Side-chain swaps in a nanobody designed against a 4VR domain protein

The target, a 4-vinyl reductase 4VR domain-containing protein from a Chloroflexota bacterium: MADIKKIVIERDLNPYHSFFASFFAGLGELGMLNQGSINIVAKRAADYLYSYLDAKEILPDMNAVPGDTKLEIIKNLIMYVNKILTMVGEYDLQEAGDNKVVLLIEGNTCRICPKGVGGAAVKGTLCPIPSLLEALINMIAQKDMLELITPGIEKEGSTCKAYFKVLN

The starting nanobody: QVQLVESGGGLVQAGDSLRLSCAASGRTDKDFVMGWFRQAPGKERERVASIMVRVDIIDYADSVKGRFTISRDNAKRTLYLQMNTLKPEDTAVYYCAAAIRNEPWYWGQGTQVTVSS

Predicted complex (target, then binder):
């Protein structure tokens, strides 16, 4: 059993981080949510979040997102979204060759993980972040800019990795 | 409408510092991005530094990282560019710019910065 008090304090969780992680952990343990279905749910949530950003008049204009390269533009856009949603603490976006990028997340700074924060005892991964970002960024861009390559997240030690193909 | 007025340009020597200011007026409560651009003679206008004002995310062109600092005084509606360790290749007209969603960029008149060797 994870030390919930330690996680809440060290990752600076708010009530909504805690609710999201624990609620989805419960669905995962009931067999009602897995990596495939959380990808679908995350895309549905991206629809709502797009409308939320629009309603709050904080929806980014792609033509004004800073950056000298497409990687820099996408990285700044991910940073913008995470400043609002506060899903992860430490992360980076790097080139991965062949028009691919990799999102690197320090998993012990993730605030919404159903397994790492919510304590879900399920096999495999259960991460909504890559599909959420794919869908939300594509909606902000008003075109298919990113395509998630893997079914979800890949873990390497404490690092969570998501690979995207960068499209035109 | 947004109006932008730059100031602080001038002639300096290589290695010197200079601080540019941009006074913003009008509909600045809806800014998405503010930034500094520059255009050297015979070259295209290029981005120098930008700030996504809603979230304070700052981005610099590689050529100025570590030397230039962008900042904003929200109360005074003023954008600053602190330029340290100036080089002759920084010689350009510097423009303040602002972007509001679904509108063309707003530009100031420009201020000349000349860095002599």
């Amino acid at each position: 059993m994870a030390d919930i008090k330690k996680i809440v304090i060290e990752r600076d969780l708010n009530p909504y981080h805690s609710f999201f992680a624990s609620f989805f952990a419960g669905l995962g343990e009931l067999g009602m949510l897995n990596q495939g279905s959380i990808n679908i749910v995350a895309k549905r949530a991206a629809d709502y979040l797009y409308s939320y950003l629009d309603a709050k008049e904080i929806l980014p204009d792609m033509n004004a997102v800073p950056g000298d390269t497409k990687l820099e533009i996408i990285k700044n856009l991910i940073m913008y979204v995470n400043k609002i949603l506060t899903m992860v603490g430490e992360y980076d976006l790097q080139e991965a060759g062949d028009n691919k990028v990799v999102l690197l997340i320090e998993g012990n700074t993730c605030r919404i993980c159903p397994k790492g924060v919510g304590g879900a005892a399920v096999k495999g991964t259960l991460c909504p972040i890559p599909s959420l970002l794919e869908a939300l960024i594509n909606m902000i861009a008003q075109k298919d800019m990113l395509e998630l390559i893997t079914p979800g997240i890949e873990k390497e030690g404490s690092t969570c990795k998501a690979y995207f193909k960068v499209l035109n | 409408q947004v109006q932008l007025v730059e100031s602080g340009g001038g002639l300096v020597q290589a290695g010197d510092s200079l601080r540019l200011s941009c006074a913003a007026s009008g509909r600045t409560d809806k800014d998405f991005v503010m930034g500094w651009f520059r255009q050297a003679p015979g070259k295209e206008r290029e981005r120098v530094a930008s700030i996504m004002v809603r979230v304070d995310i700052i981005d610099y062109a590689d050529s100025v990282k570590g030397r230039f600092t962008i900042s904003r005084d929200n109360a005074k509606r003023t954008l600053y560019l602190q330029m340290n360790t100036l080089k002759p290749e920084d010689t350009a007209v510097y423009y303040c710019a602002a972007a509001i969603r679904n509108e063309p960029w707003y530009w100031g008149q420009g201020t000349q910065v000349t860095v002599s060797s």

The site is a loop running from target Glu57 to Asp68, plus a helical surface carrying Glu72, Asn76, Met79, Tyr80, Lys83 and Ile84. The loop mixes acids with nonpolar residues such as Pro60, Ala64 and Pro66. The binder's CDR1 and CDR3 mostly face the loop, while CDR2 spans loop and helix. Numbering is sequential along each chain and follows no antibody scheme.

All structures and changes in binding here come from computation, with nothing measured. Each mutant is made from the best design so far, the incumbent, and judged against it.

1. Swapping binder Arg54 to Gly and Arg101 to His is predicted to be severely damaging. In the starting design, Arg54 in CDR2 rests against target Ile58 and Tyr80, and Arg101 in CDR3 against target Leu59 and Asp61. The mutant cannot be placed reliably on the target. Both positions lose reach, but either swap could be responsible.

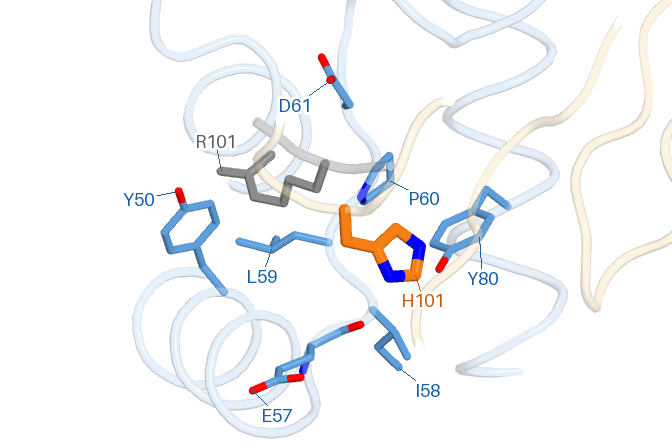
Binder Arg101 to His, with the old side chain gray, the new one orange, and target residues including Leu59, Pro60 and Asp61 blue. The close-ups each come from a single predicted structure, whose polar contacts are dashed; the discussion ignores those that don't recur across predictions.

2. With Lys30 to Arg, Met52 to Phe and Arg54 to Asp, the nanobody is expected to be a weaker binder. Arg30 keeps the salt bridge to target Glu57, and Phe52 adds target Asn76 to the methionine's partners, Pro66 and Tyr80. However, the short Asp54 only grazes target Ile58 and Tyr80, and binder Asp59 loses its hydrogen bond to target Asn76. Those losses plausibly outweigh the gain.

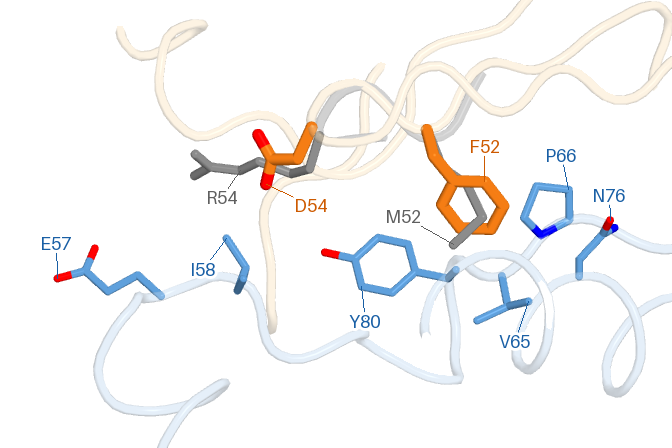
Binder Met52 to Phe and Arg54 to Asp, with target Ile58, Pro66, Asn76 and Tyr80.

3. Binder Asp56 to Val, in CDR2, is predicted to be highly damaging. The aspartate has no lasting contact with the target, yet the mutant finds no convincing binding position. The contacts do not explain this, though Asp56 may help shape its own loop.

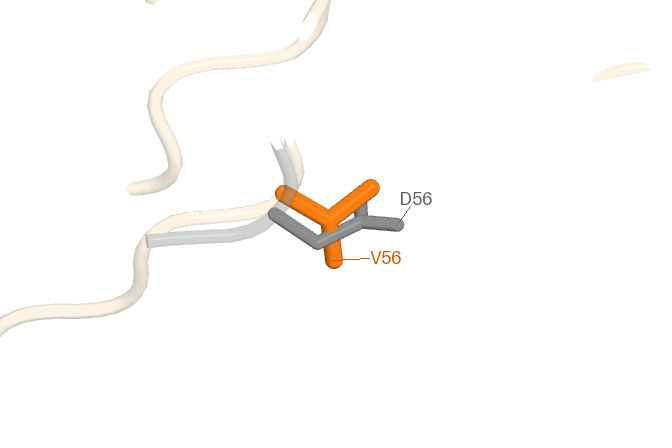
Binder Asp56 to Val, with no target residue near enough to draw.

4. Together, binder Ile58 to Thr, Ala99 to Lys and Asn102 to Gly are predicted to be advantageous. Ala99 in CDR3 merely brushes target Ala64, whereas Lys99 lies against it and forms a salt bridge with target Asp61. Gly102 gives up a backbone hydrogen bond to that aspartate, and binder Ile57 leaves target Tyr80. Binder position 58 has no stable contact either way. The new charge pair is the likeliest benefit, although it is not tested alone. All three swaps pass into the new incumbent.

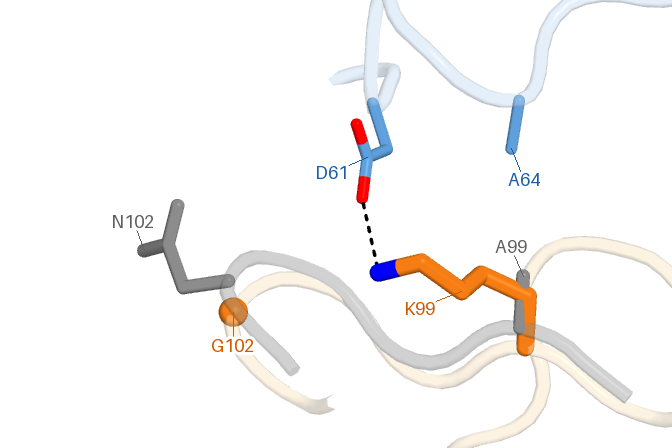
Binder Ala99 to Lys and Asn102 to Gly, with target Asp61 and Ala64.

5. The mutant carrying Phe32 to Ala and Lys99 to Asp is expected to be a much weaker binder. Phe32 in CDR1 nestles among target Pro60, Asp61, Ala64, Val65 and Tyr80, and alanine removes its ring. Asp99 replaces the salt-bridge partner of target Asp61 with another acid. No credible complex emerges, and either change could account for that.

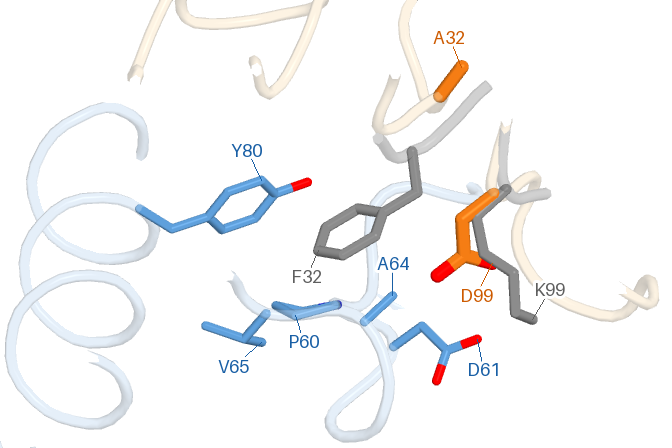
Binder Phe32 to Ala and Lys99 to Asp, overlaid on the incumbent's pose, with target Pro60, Asp61, Ala64, Val65 and Tyr80.

6. Changing binder Val55 to Pro is predicted to be very damaging. Proline keeps the valine's contacts with target Tyr80 and Lys83 and adds Ile84. Binder Asp56 gains a backbone hydrogen bond to target Lys83, and binder Ile57 now meets target Tyr80 and Lys83. These gains leave the outcome unexplained. Proline's restricted backbone may suit this point in CDR2 poorly.

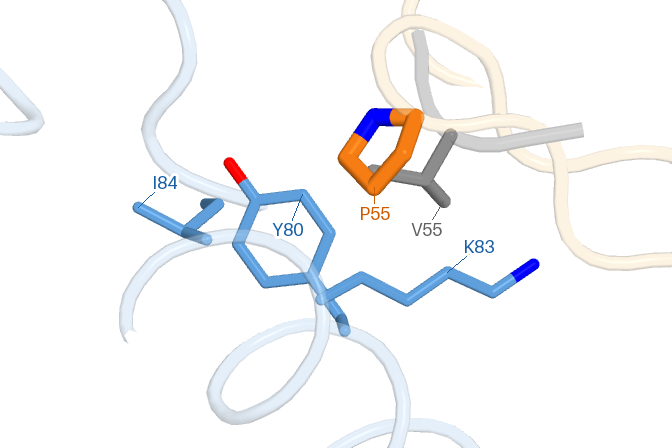
Binder Val55 to Pro, with target Tyr80, Lys83 and Ile84.

7. Combining Phe32 to Met, Ile57 to Leu and Arg101 to Lys is expected to give a far weaker binder. Leu57 holds on to target Met79 and adds Lys83, but neither Met32 nor Lys101 engages the target steadily. The swaps look conservative, yet they cost both the aromatic packing and the arginine's contacts with target Leu59 and Asp61, which probably loosens the hold on the loop.

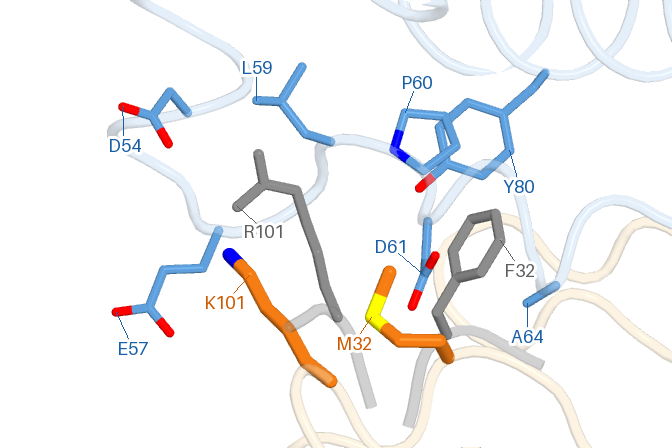
Binder Phe32 to Met and Arg101 to Lys, with target Leu59, Pro60, Asp61, Ala64 and Tyr80.

8. Binder Val55 to Leu is predicted to be severely damaging. Valine sits against target Tyr80 and Lys83, while the leucine mutant has no dependable placement. Taken with the proline result, this suggests a need for a compact, beta-branched side chain on an ordinary backbone.

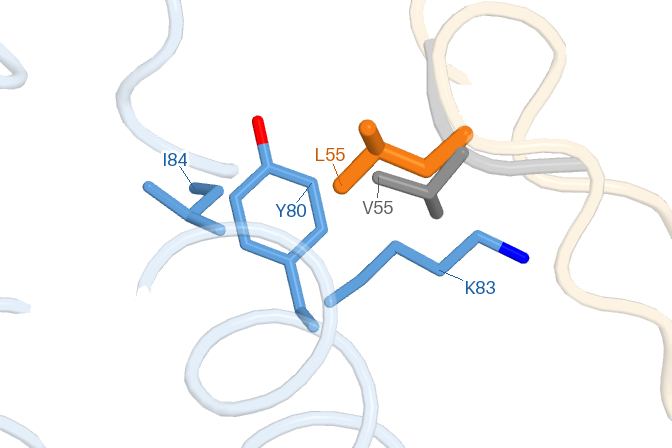
Binder Val55 to Leu, with target Tyr80, Lys83 and Ile84.

9. With Met52 to Leu in CDR2, the nanobody is expected to be a much weaker binder. The incumbent's methionine lies among target Pro66, Asn76 and Tyr80, and the mutant yields no trustworthy complex to compare. Leucine is also hydrophobic, so shape is the likely issue: a flexible, unbranched chain may fit best between loop and helix.

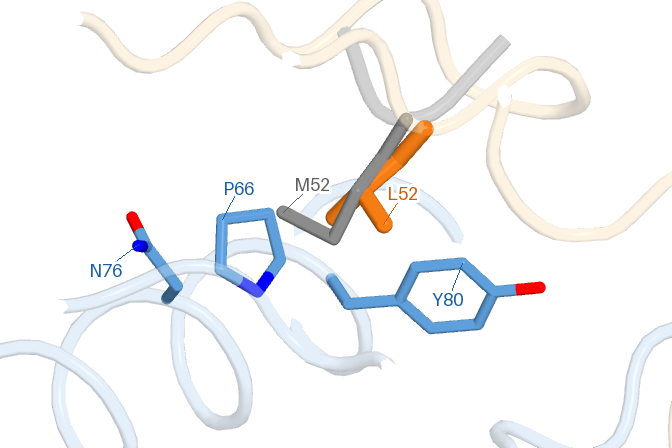
Binder Met52 to Leu, with target Pro66, Asn76 and Tyr80.

10. Swapping binder Arg101 to Glu and Gly102 to Asp is predicted to be highly damaging. Arg101 lies along target Leu59 and Asp61, and Gly102 just skims the latter. The mutant's binding position is uncertain, but repulsion is a reasonable inference, since it brings two carboxylates toward an acidic loop.

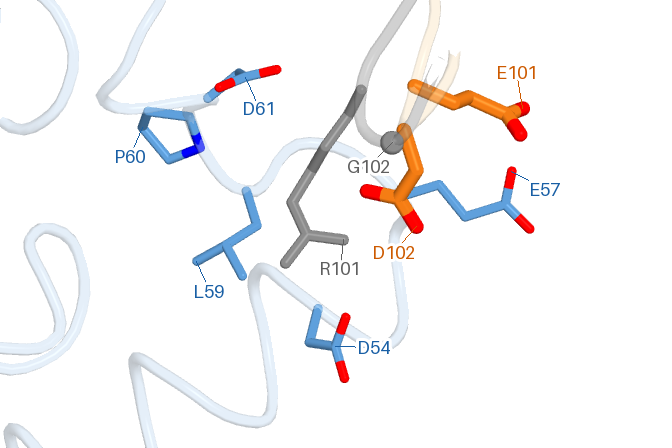
Binder Arg101 to Glu and Gly102 to Asp, overlaid on the incumbent's pose, with target Glu57, Leu59, Pro60 and Asp61.

11. In the binder's CDR1, Lys30 to Arg with Asp31 to Leu is predicted to be advantageous. Arg30 preserves the salt bridge to target Glu57, position 31 has no persistent contact before or after, and binder Val55 picks up target Ile84. Removing an acid near the acidic loop may help, as may arginine's broader charged group, but the two cannot be separated. This mutant becomes the incumbent.

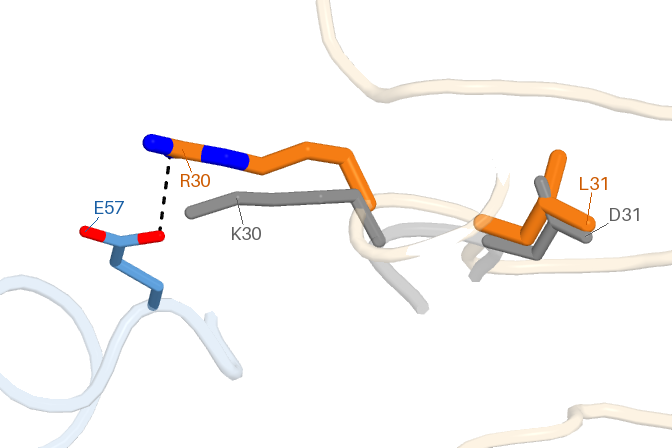
Binder Lys30 to Arg and Asp31 to Leu, with target Glu57.

12. The mutant with Arg30 to Ser, Arg54 to Lys and Ile57 to Glu is expected to be a weaker binder. The new binder glutamate keeps target Met79 and forms a salt bridge with target Lys83, while Lys54 touches target Ile58 as well as Tyr80. Ser30, however, loses the bridge to target Glu57. That loss may cost more than the new pair returns, though the other swaps could contribute.

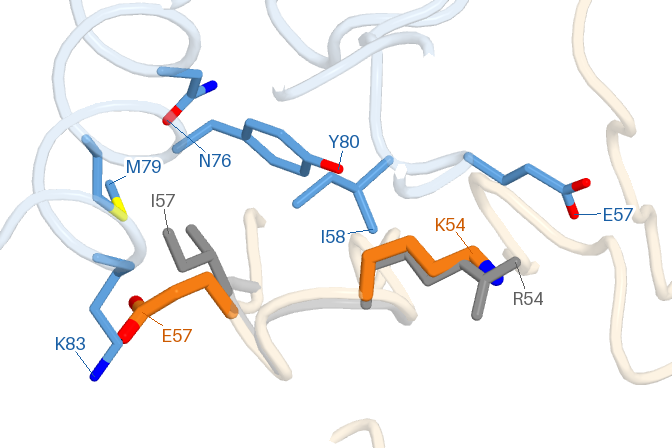
Binder Ile57 to Glu and Arg54 to Lys, with target Ile58, Met79, Tyr80 and Lys83.

13. Binder Arg54 to Tyr is predicted to be damaging. The incumbent's arginine leans on target Tyr80, whereas tyrosine meets target Ile58 and Ile84 instead. The extra hydrophobic contact may not make up for the loss of a flexible, positive side chain near the acidic loop.

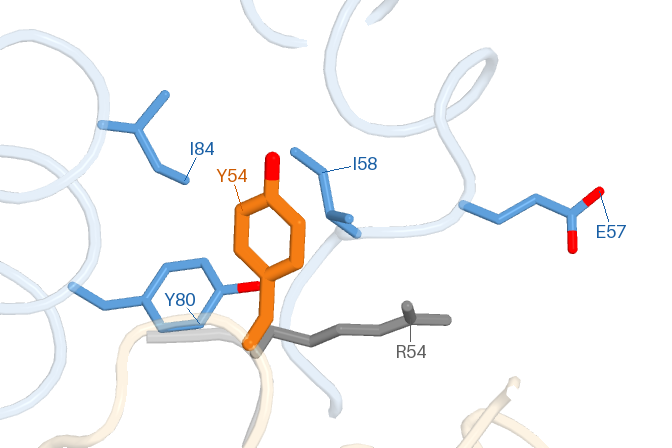
Binder Arg54 to Tyr, with target Glu57, Ile58, Tyr80 and Ile84.

14. Changing Phe32 to Trp is expected to make a far weaker binder. Tryptophan touches the same target residues as phenylalanine. Elsewhere, binder Arg101 gains a hydrogen bond to the backbone of target Leu59, and binder Val55 loses target Ile84. Such small shifts hardly explain so large an effect, and the bigger ring may simply fit with strain.

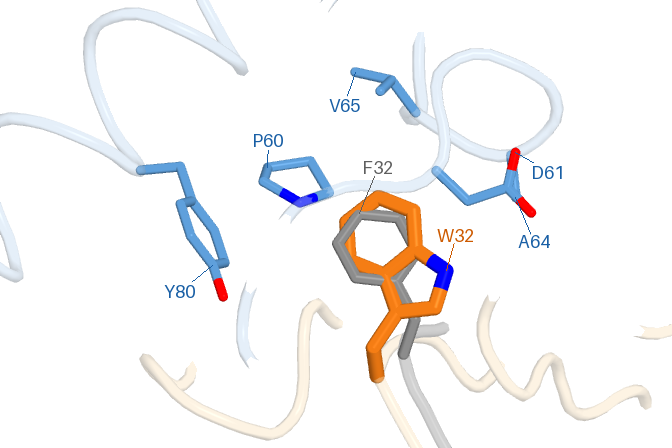
Binder Phe32 to Trp, with target Pro60, Asp61, Ala64, Val65 and Tyr80.

15. Binder Val53 to Pro, in CDR2, is predicted to be advantageous. Neither residue is in steady contact with the target, but binder Arg54 now reaches target Ile58, and binder Ile57 reaches target Lys83. Proline may act indirectly, holding CDR2 in a shape that presents its neighbors well. The swap joins the incumbent.

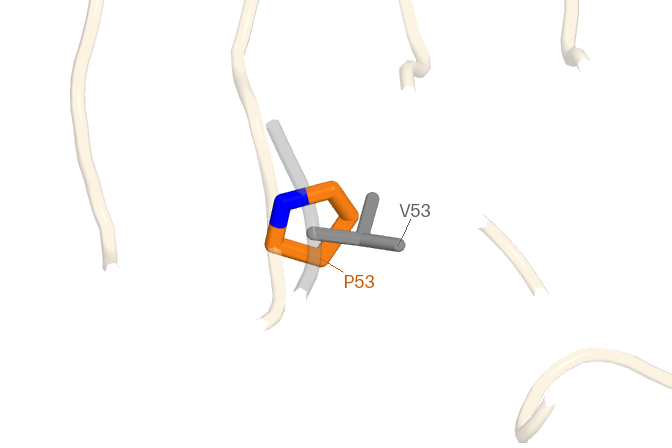
Binder Val53 to Pro, with no target residue near enough to draw.

16. Pairing binder Val33 to Leu with Ile100 to Pro is predicted to be severely damaging. Val33 in CDR1 sits on target Ala64 and Pro66, while Ile100 in CDR3 scarcely meets target Asp61. The mutant has no well-defined bound arrangement. Leucine could crowd the target loop, or proline could distort the backbone between binder Lys99 and Arg101.

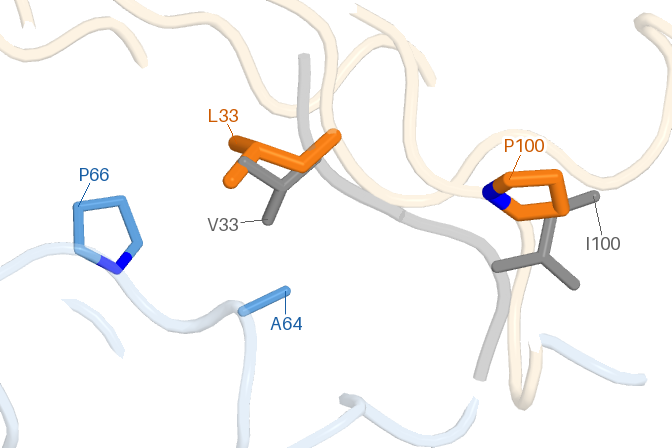
Binder Val33 to Leu and Ile100 to Pro, with target Ala64 and Pro66.

The best design overall is mutant 15, which carries Lys30 to Arg, Asp31 to Leu, Val53 to Pro, Ile58 to Thr, Ala99 to Lys and Asn102 to Gly. Its interface is modelled with confidence, and it is expected to be a much stronger binder than the starting nanobody.

Its sequence: QVQLVESGGGLVQAGDSLRLSCAASGRTDRLFVMGWFRQAPGKERERVASIMPRVDITDYADSVKGRFTISRDNAKRTLYLQMNTLKPEDTAVYYCAAKIRGEPWYWGQGTQVTVSS

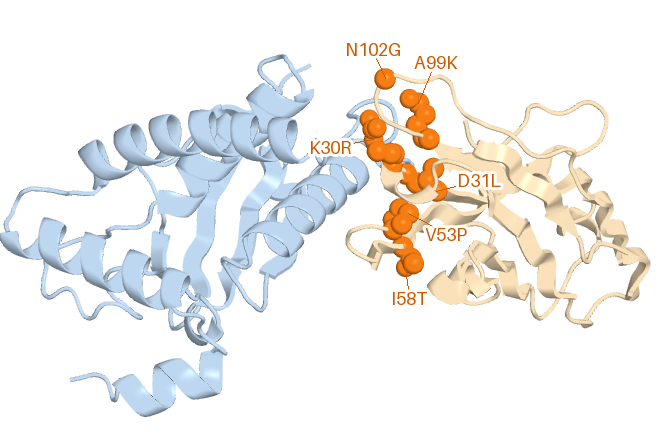
The whole final complex, with the target pale blue, the binder pale orange, and side chains that differ from the start as orange spheres.

Against this target, the predictions favor long, positive side chains around the acidic loop. Binder Arg30 pairs with target Glu57, binder Lys99 with target Asp61, and framework Arg47 with target Asp68. Binder Arg101 lies along target Leu59 and Asp61 and hydrogen-bonds to the backbone of target Pro60.

They also favor a closely fitted hydrophobic center, with binder Phe32, Met52 and Val55 gathered around target Tyr80. Single swaps at each suggest that shape matters as much as hydrophobicity. Around them, binder Val33 covers target Ala64 and Pro66, and binder Ile57 meets target Met79 and Lys83. Within CDR2, the predictions prefer Arg54 to tyrosine, and Pro53 and Asp56 to valine, even though these last two have no steady target contact.

The changes to avoid, on these predictions, are a larger ring at binder position 32, leucine at 52 or 55, and proline at 55. Combined swaps also argue, less directly, against removing the Phe32 ring, giving up the positive charge at binder position 30, or putting acids in CDR3 opposite target Asp61.